The binder, a nanobody, covers a largely helical patch on a GNAT family N-acetyltransferase from Bacillaceae, where acidic and aromatic side chains lie beside a glycine-containing loop. Nothing here is measured: structures and binding effects alike are computational predictions.

Target: MINLKPIETSIGKDVNALAEIYCGAFIGNDYTSEDLYEAKQTFIKHVTYPGFRGIKYINESEEILGFAYGYTSLPEQFYRNKLDGHLDEIEKNKWLQECFEFVELAVDVKSRQSGIGKQLHDYLLNYVNHDTSILTTSIDNFPAINLYKSREWQIIKRNVVLIPGTEPQIIMGKKLGATIEEIPHTY

Starting binder: EVQLVESGGGLVQAGGSLRLSCAASGRISSNYLIGWFRQAPGKERTFVARIRLKDDSTYYADSVKGRFTISRDNAKNTVYLQMNSLKPEDTAIYYCAASSLFLSSPYWDYWGQGTQVTVSS

Folding the sequences together gives this model.
């Protein structure tokens, strides 16, 4: 897709635009320079995580209108440790073996309801080689939940407080790729 | 690069009151949560209460609802925990903590050194 390109991680150019989109989408028009700084630092940190993949959506003027990214879910990560504490052994075996953590999907507020979020989601997950993907989202984030359900995400757990003092979350999982049947012999 | 300093701990009789303060400094965005945790001897650290700096929304652990009130000074980055109707089981080290809400999955990155609260029966 001509509008979908990898996030450029080596020069900091994309980080500023991603931080502005994130802050506008999740904090609002009154975000501060401190909010931007925190967003930039977190993106810089996550880019270094094993298995990092990030996709941006650009318009004809090469303006970034949205992004999505994730990385390989690993036992030593703080967030993965919290997931482990809320899943039973069957759920861990099903969802956390070779798992891509779907970390963030954000679309510029002015560009919402144009299908950009779906395109970012689908393109990102086509680029990863993991068996599953996992995400969490707030229980009242209905637009995101509806998007994820429409993209064949399953609810694993509802009403979970992963980190004490924070809003309850829904844990969702998705099987990646088709079931591969054995290739028939041609000889 | 956020620093948190607690004060106001001490000894109090059951049924009494204490007010804890948390002075926050450094690079703090409006999107932060500031809150309180406590750790009784031999137990894990548990959540008490938090306030969001952007809108002053609050959230409390069930064990303290109706007895504790979290608030802040709008002119300062100082968060207060008013503790009323104290019980011996409230005895703990109380820690101030801060969390950024970046990436829709906040976690408590910054911690103070703690202040002792002892409730005698």
């Amino acid at each position: 897709m001509i509008n979908l390109k990898p996030i450029e991680t080596s020069i900091g150019k994309d980080v500023n635009a991603l931080a502005e989109i994130y802050c506008g989408a999740f904090i609002g028009n009154d975000y501060t320079s401190e909010d931007l700084y925190e967003a930039k630092q977190t993106f810089i940190k996550h880019v270094t995580y094993p298995g990092f993949r990030g996709i941006k959506y650009i318009n004809e003027s090469e303006e970034i209108l949205g992004f999505a990214y994730g990385y390989t879910s690993l036992p030593e990560q703080f967030y993965r440790n919290k997931l482990d504490g809320h899943l039973d052994e069957i759920e861990k075996n099903k969802w956390l073996q070779e798992c891509f953590e779907f970390v963030e999907l954000a679309v510029d507020v002015k560009s919402r309801q144009s299908g950009i979020g779906k395109q970012l989601h689908d393109y990102l997950l086509n680029y990863v080689n993991h068996d599953t993907s996992i995400l969490t989202t707030s229980i009242d984030n209905f637009p995101a939940i509806n998007l994820y359900k429409s993209r064949e995400w399953q609810i694993i757990k509802r009403n979970v407080v992963l980190i004490p003092g924070t809003e309850p979350q829904i844990i969702m999982g998705k099987k990646l790729g088709a079931t591969i049947e054995e290739i028939p012999h041609t000889y | 690069e956020v620093q948190l300093v607690e004060s106001g701990g001490g000894l109090v009789q059951a049924g009494g009151s204490l007010r804890l303060s948390c002075a926050a400094s450094g690079r703090i965005s409006s999107n932060y949560l500031i809150g309180w945790f406590r750790q009784a001897p031999g137990k894990e650290r548990t959540f008490v209460a938090r306030i969001r700096l952007k809108d002053d929304s609050t959230y409390y652990a069930d064990s303290v609802k109706g007895r504790f009130t979290i608030s802040r000074d709008n002119a300062k980055n100082t968060v207060y925990l008013q503790m009323n109707s104290l019980k011996p089981e409230d005895t703990a080290i109380y820690y101030c903590a801060a969390s950024s809400l970046f990436l829709s999955s906040p976690y408590w990155d910054y911690w103070g050194q703690g202040t002792q609260v002892t409730v005698s029966s």

Numbering runs sequentially along each chain, without an antibody scheme. All mutations are in the binder, and the template is the best design so far, initially the starting one.

## Arginine 52 and phenylalanine 102

Q: In CDR2, R52 grazes target E167, while F102 in CDR3 rests against target Y22, A39, T42 and F43. What does R52F+F102M do?

A: It scores below the template. No reliable pose emerges, so the contacts cannot explain why.

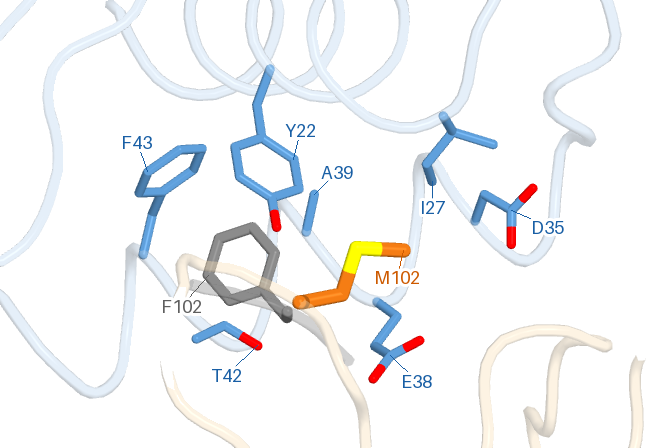
F102M near target Y22, A39, T42 and F43, with the old side chain gray, the new one orange and target residues blue. These views use one predicted model apiece and draw its polar contacts as dashes; the text follows the consensus of the predictions, so the two can differ.

## Arginine 27 and serine 105

Q: R27 in CDR1 lies against target E34 and Y37, and S105 in CDR3 brushes target Y79. How does R27Y+S105G fare?

A: Binding is predicted to weaken, and the binder's placement is uncertain. Removing a positive charge beside a glutamate may contribute.

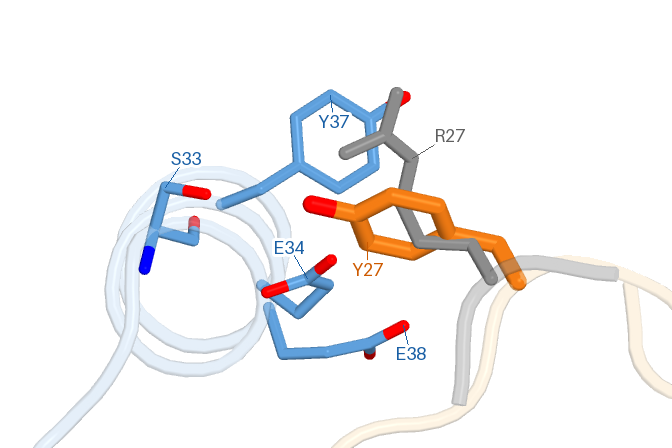
R27Y beside target E34 and Y37.

## Serine 29 and leucine 101

Q: S29 in CDR1 touches target E34 and hydrogen-bonds to target D35; L101 in CDR3 hardly reaches target Y22. What follows from S29H+L101F?

A: The variant is predicted to bind more weakly, with no trustworthy pose. Both mutations introduce rings, so crowding is one possible cause.

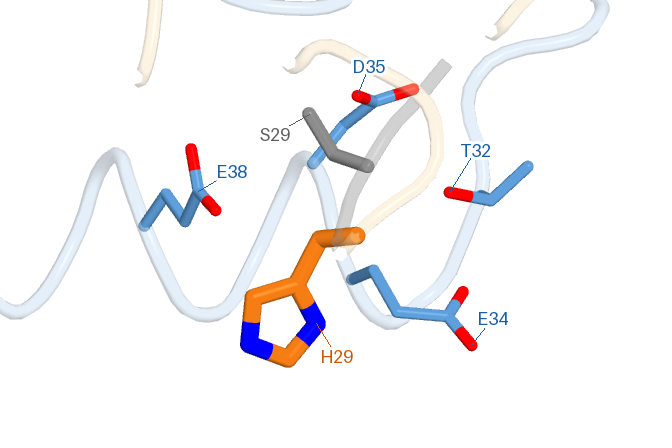
S29H near target E34 and D35.

## Tyrosine 59 and phenylalanine 102

Q: Y59 in CDR2 skims target G165, and F102 sits on target Y22, A39, T42 and F43. What about Y59Q+F102Q?

A: This is predicted to diminish binding, again without a settled pose. A polar amide may suit the largely nonpolar surroundings of position 102 poorly.

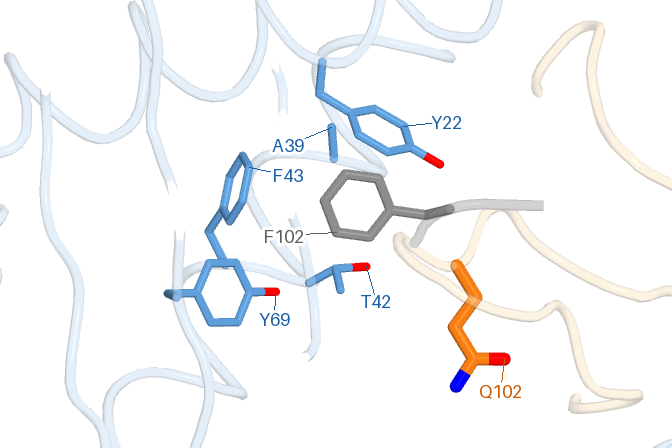
F102Q among target Y22, A39, T42 and F43.

## Arginine 52 and leucine 101

Q: R52 and L101 only graze target E167 and Y22, respectively. Does R52W+L101G matter?

A: It scores below the template and yields no dependable pose. Such light contacts explain little, though glycine could loosen CDR3.

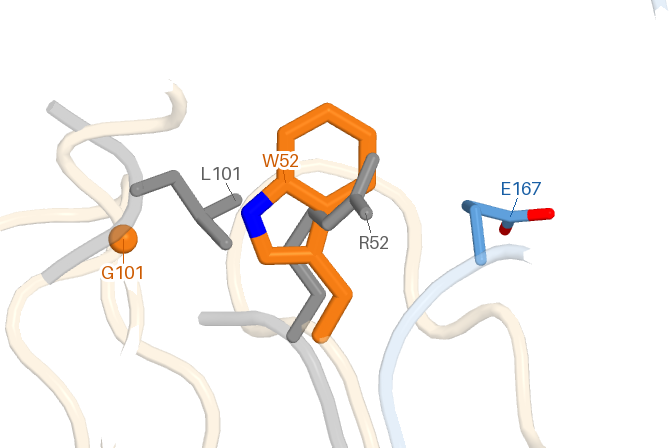
L101G+R52W, with target E167.

## Serine 105 and proline 106

Q: In CDR3, S105 brushes target Y79 and P106 leans on target T166. What comes of S105D+P106S?

A: The modelled interface improves, and this variant becomes the template. D105 forms a salt bridge with target K45 and a hydrogen bond to target Y49, while S106 meets target F78. Binder L103 loses its backbone hydrogen bond to target Y22. The charge pair plausibly helps, but so might freeing the loop from proline.

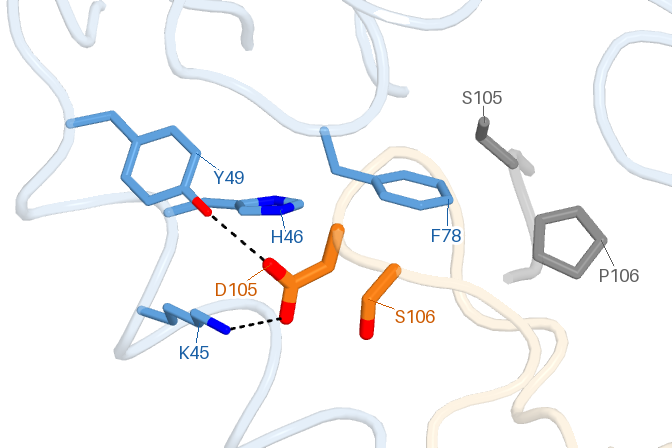
S105D+P106S near target K45, H46, Y49 and F78, with the old binder laid onto the new pose.

## Phenylalanine 102 and tyrosine 107

Q: F102 now contacts target Y22, I27, D35, E38 and A39, and Y107 in CDR3 lies on target F78, I163 and T166. What happens with F102V+Y107D?

A: The pair is predicted to strengthen binding and is carried forward. V102 fits against target E38, A39 and T42, and D107 retains target F78 while forming a salt bridge with target K82. Binder L103 regains its backbone bond to target Y22. A compact residue at 102 may let the loop settle, though the new salt bridge could equally account for the gain.

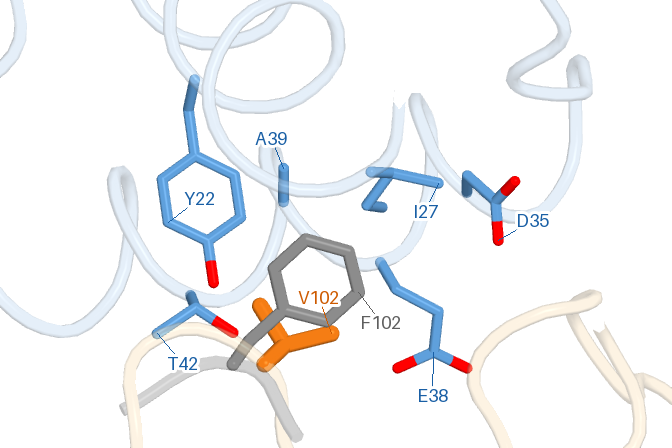
F102V amid target Y22, I27, E38, A39 and T42.

## Leucine 103 and serine 104

Q: In CDR3, L103 nestles among target Y22, T42, F43 and E104, its backbone bonded to that tyrosine, and S104 touches target Y79. Where does L103I+S104T land?

A: It scores about level with the template, which stays. I103 keeps the same neighbors without the backbone bond, and T104 makes only glancing contacts. Binder S100 gains a hydrogen bond to target E38 as binder S30 loses its bonds to target D35, so the changes may cancel.

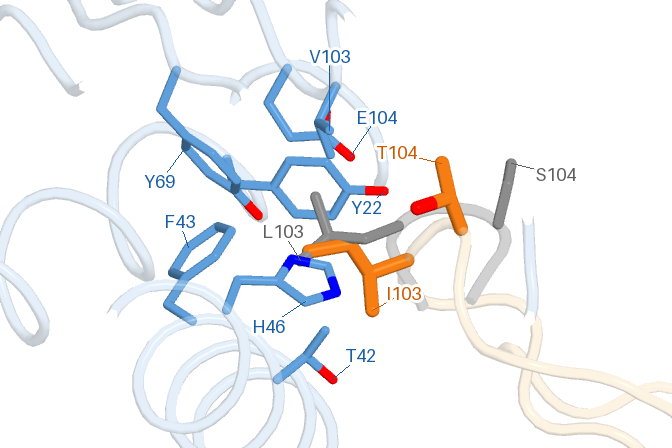
L103I+S104T near target Y22, T42, F43 and E104.

## Lysine 54 and aspartate 107

Q: K54 in CDR2 touches target I27 and pairs with target D30; D107 touches target F78 and pairs with target K82. What is the effect of K54W+D107V?

A: The variant is predicted to bind far more weakly, and no credible pose is found. Neither replacement can form a salt bridge, a likely cause, though their shares are unknown.

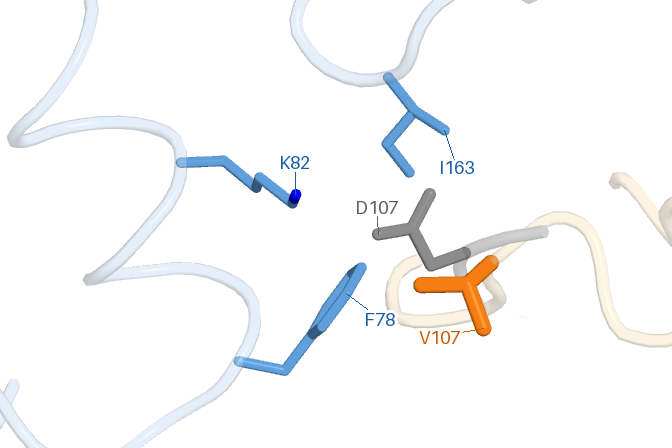
D107V near target F78, K82 and I163.

## Serines 29 and 99

Q: S29 sits against target E34 and D35, hydrogen-bonding to the latter, while S99 in CDR3 has no lasting target contact. How does S29A+S99L compare?

A: It is predicted to boost binding and becomes the template. A29 keeps both neighbors without the hydrogen bond, and L99 lightly touches target I163 and T166. The backbone of binder N31 now bonds to target D35, and binder S100 bonds to target E38. The benefit may be indirect, through better seating of both loops.

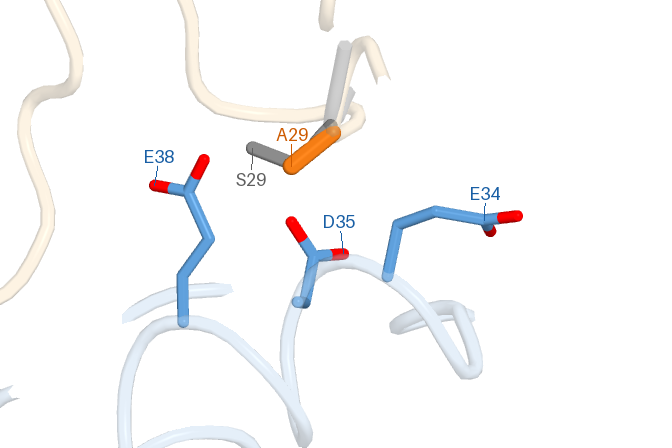
S29A beside target E34, D35 and E38.

## Serines 100 and 106

Q: In CDR3, S100 hydrogen-bonds to target E38, and S106 now only skims target F78 and I163. What does S100D+S106P bring?

A: The modelled interface deteriorates sharply. D100 holds no stable contact, P106 touches little, and binder S30 loses its bonds to target D35. Target E38 probably repels the aspartate, and the returning proline may constrain the loop.

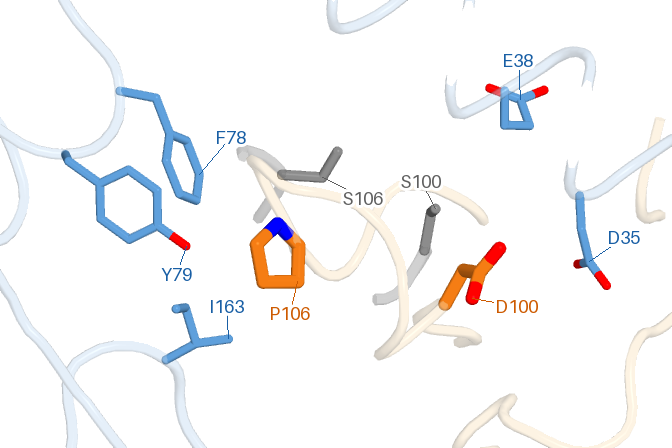
S100D+S106P with target D35, E38, F78, Y79 and I163.

## Aspartate 105 and tryptophan 108

Q: D105 contacts target T42, pairs with target K45 and hydrogen-bonds to target H46. W108 in CDR3 bonds to the backbone of target P164. What results from D105T+W108I?

A: The variant scores far below the template. T105 holds only target H46, I108 has no persistent contact, and binder D107 loses its bridge to target K82. Giving up both CDR3 salt bridges and the indole's hydrogen bond likely explains the drop.

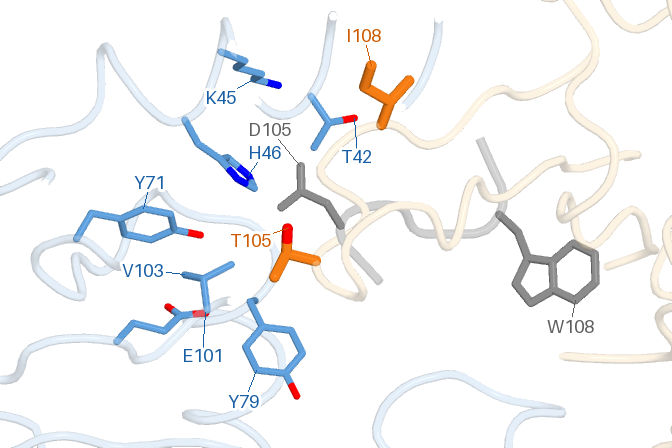
D105T+W108I with target T42, K45, H46 and Y79.

## Asparagine 31 and aspartate 105

Q: N31 in CDR1 touches target I27 and bonds through its backbone to target D35, while D105 engages target T42, K45 and H46. What does N31D+D105E change?

A: Binding is predicted to weaken. E105 preserves the bridge to target K45 and reaches target Y49 and F78, but D31 scarcely meets target D35. Repulsion between these aspartates is a reasonable suspect, although the longer glutamate is not cleared.

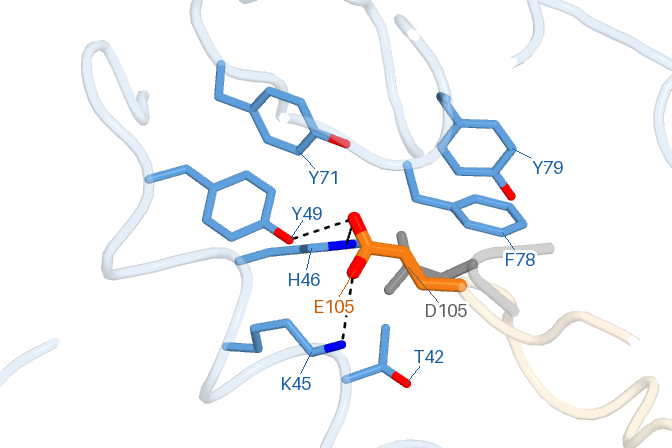
D105E near target K45, H46, Y49 and F78.

## Leucine 33 and serine 104

Q: L33 in CDR1 grazes target G165 and T166, and S104 now only brushes target F78 and Y79. How does L33V+S104T do?

A: It is predicted to bind more weakly. V33 loses regular contact with the target, while T104 rests on target I163. Since S104T also appears in a neutral variant, suspicion leans toward L33V, but the contacts offer little explanation.

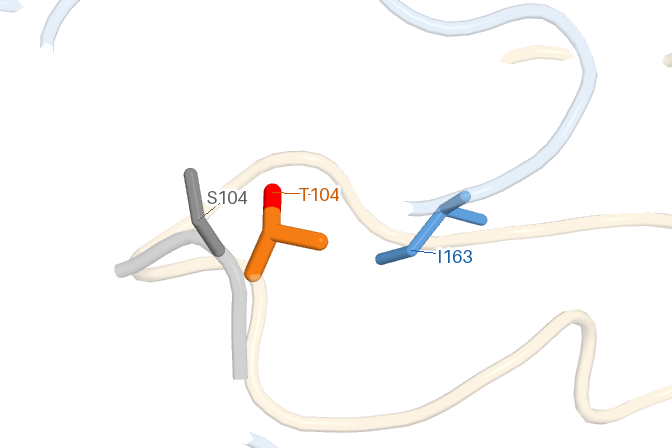
S104T beside target I163.

## Arginine 50 and tyrosine 59

Q: In CDR2, R50 and Y59 both lie against target G165, and R50 hydrogen-bonds to its backbone. What about R50H+Y59M?

A: The modelled interface deteriorates. H50 keeps the bond but loses the packing, M59 shifts to target T166 and E167, and binder framework residue F47 leaves target P164. The original side chains probably cover this loop more snugly.

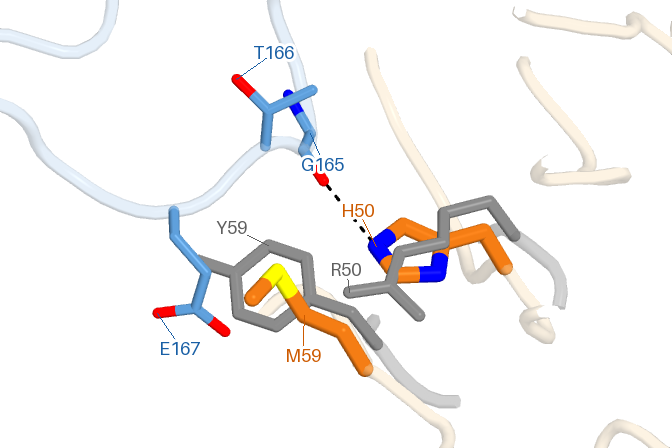
R50H+Y59M near target G165, T166 and E167.

## What the target wants

The best design carries S29A+S99L+F102V+S105D+P106S+Y107D. It scores far above the starting binder, and its predicted interface is confident.

Final binder: EVQLVESGGGLVQAGGSLRLSCAASGRIASNYLIGWFRQAPGKERTFVARIRLKDDSTYYADSVKGRFTISRDNAKNTVYLQMNSLKPEDTAIYYCAALSLVLSDSDWDYWGQGTQVTVSS

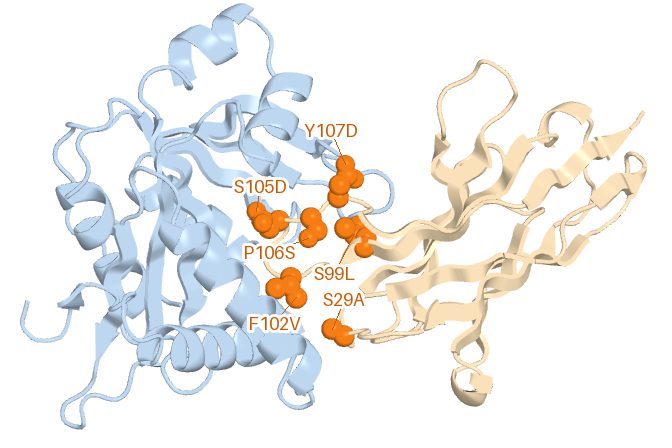
The final complex, with the target pale blue, the binder pale orange and side chains that differ from the start as orange spheres.

Because mutations come in pairs, individual preferences remain inferences. The predictions favor matching charges: aspartates at binder positions 105 and 107 for target K45 and K82, and lysine at 54 for target D30. Between these, they favor compact valine at 102 and a branched hydrophobic residue at 103, against target Y22, T42 and F43.

Along the acidic helix bearing target E34, D35 and E38, the favored binder has R27, a small A29, and neutral hydrogen-bonding partners in S30, N31, Y32 and S100. Target P164 and G165 are covered by large side chains: binder F37, F47, R50, Y59 and W108.

The predictions argue against acids at binder positions 31 and 100, proline at 106, removing salt bridges, and shrinking the side chains around target P164 and G165.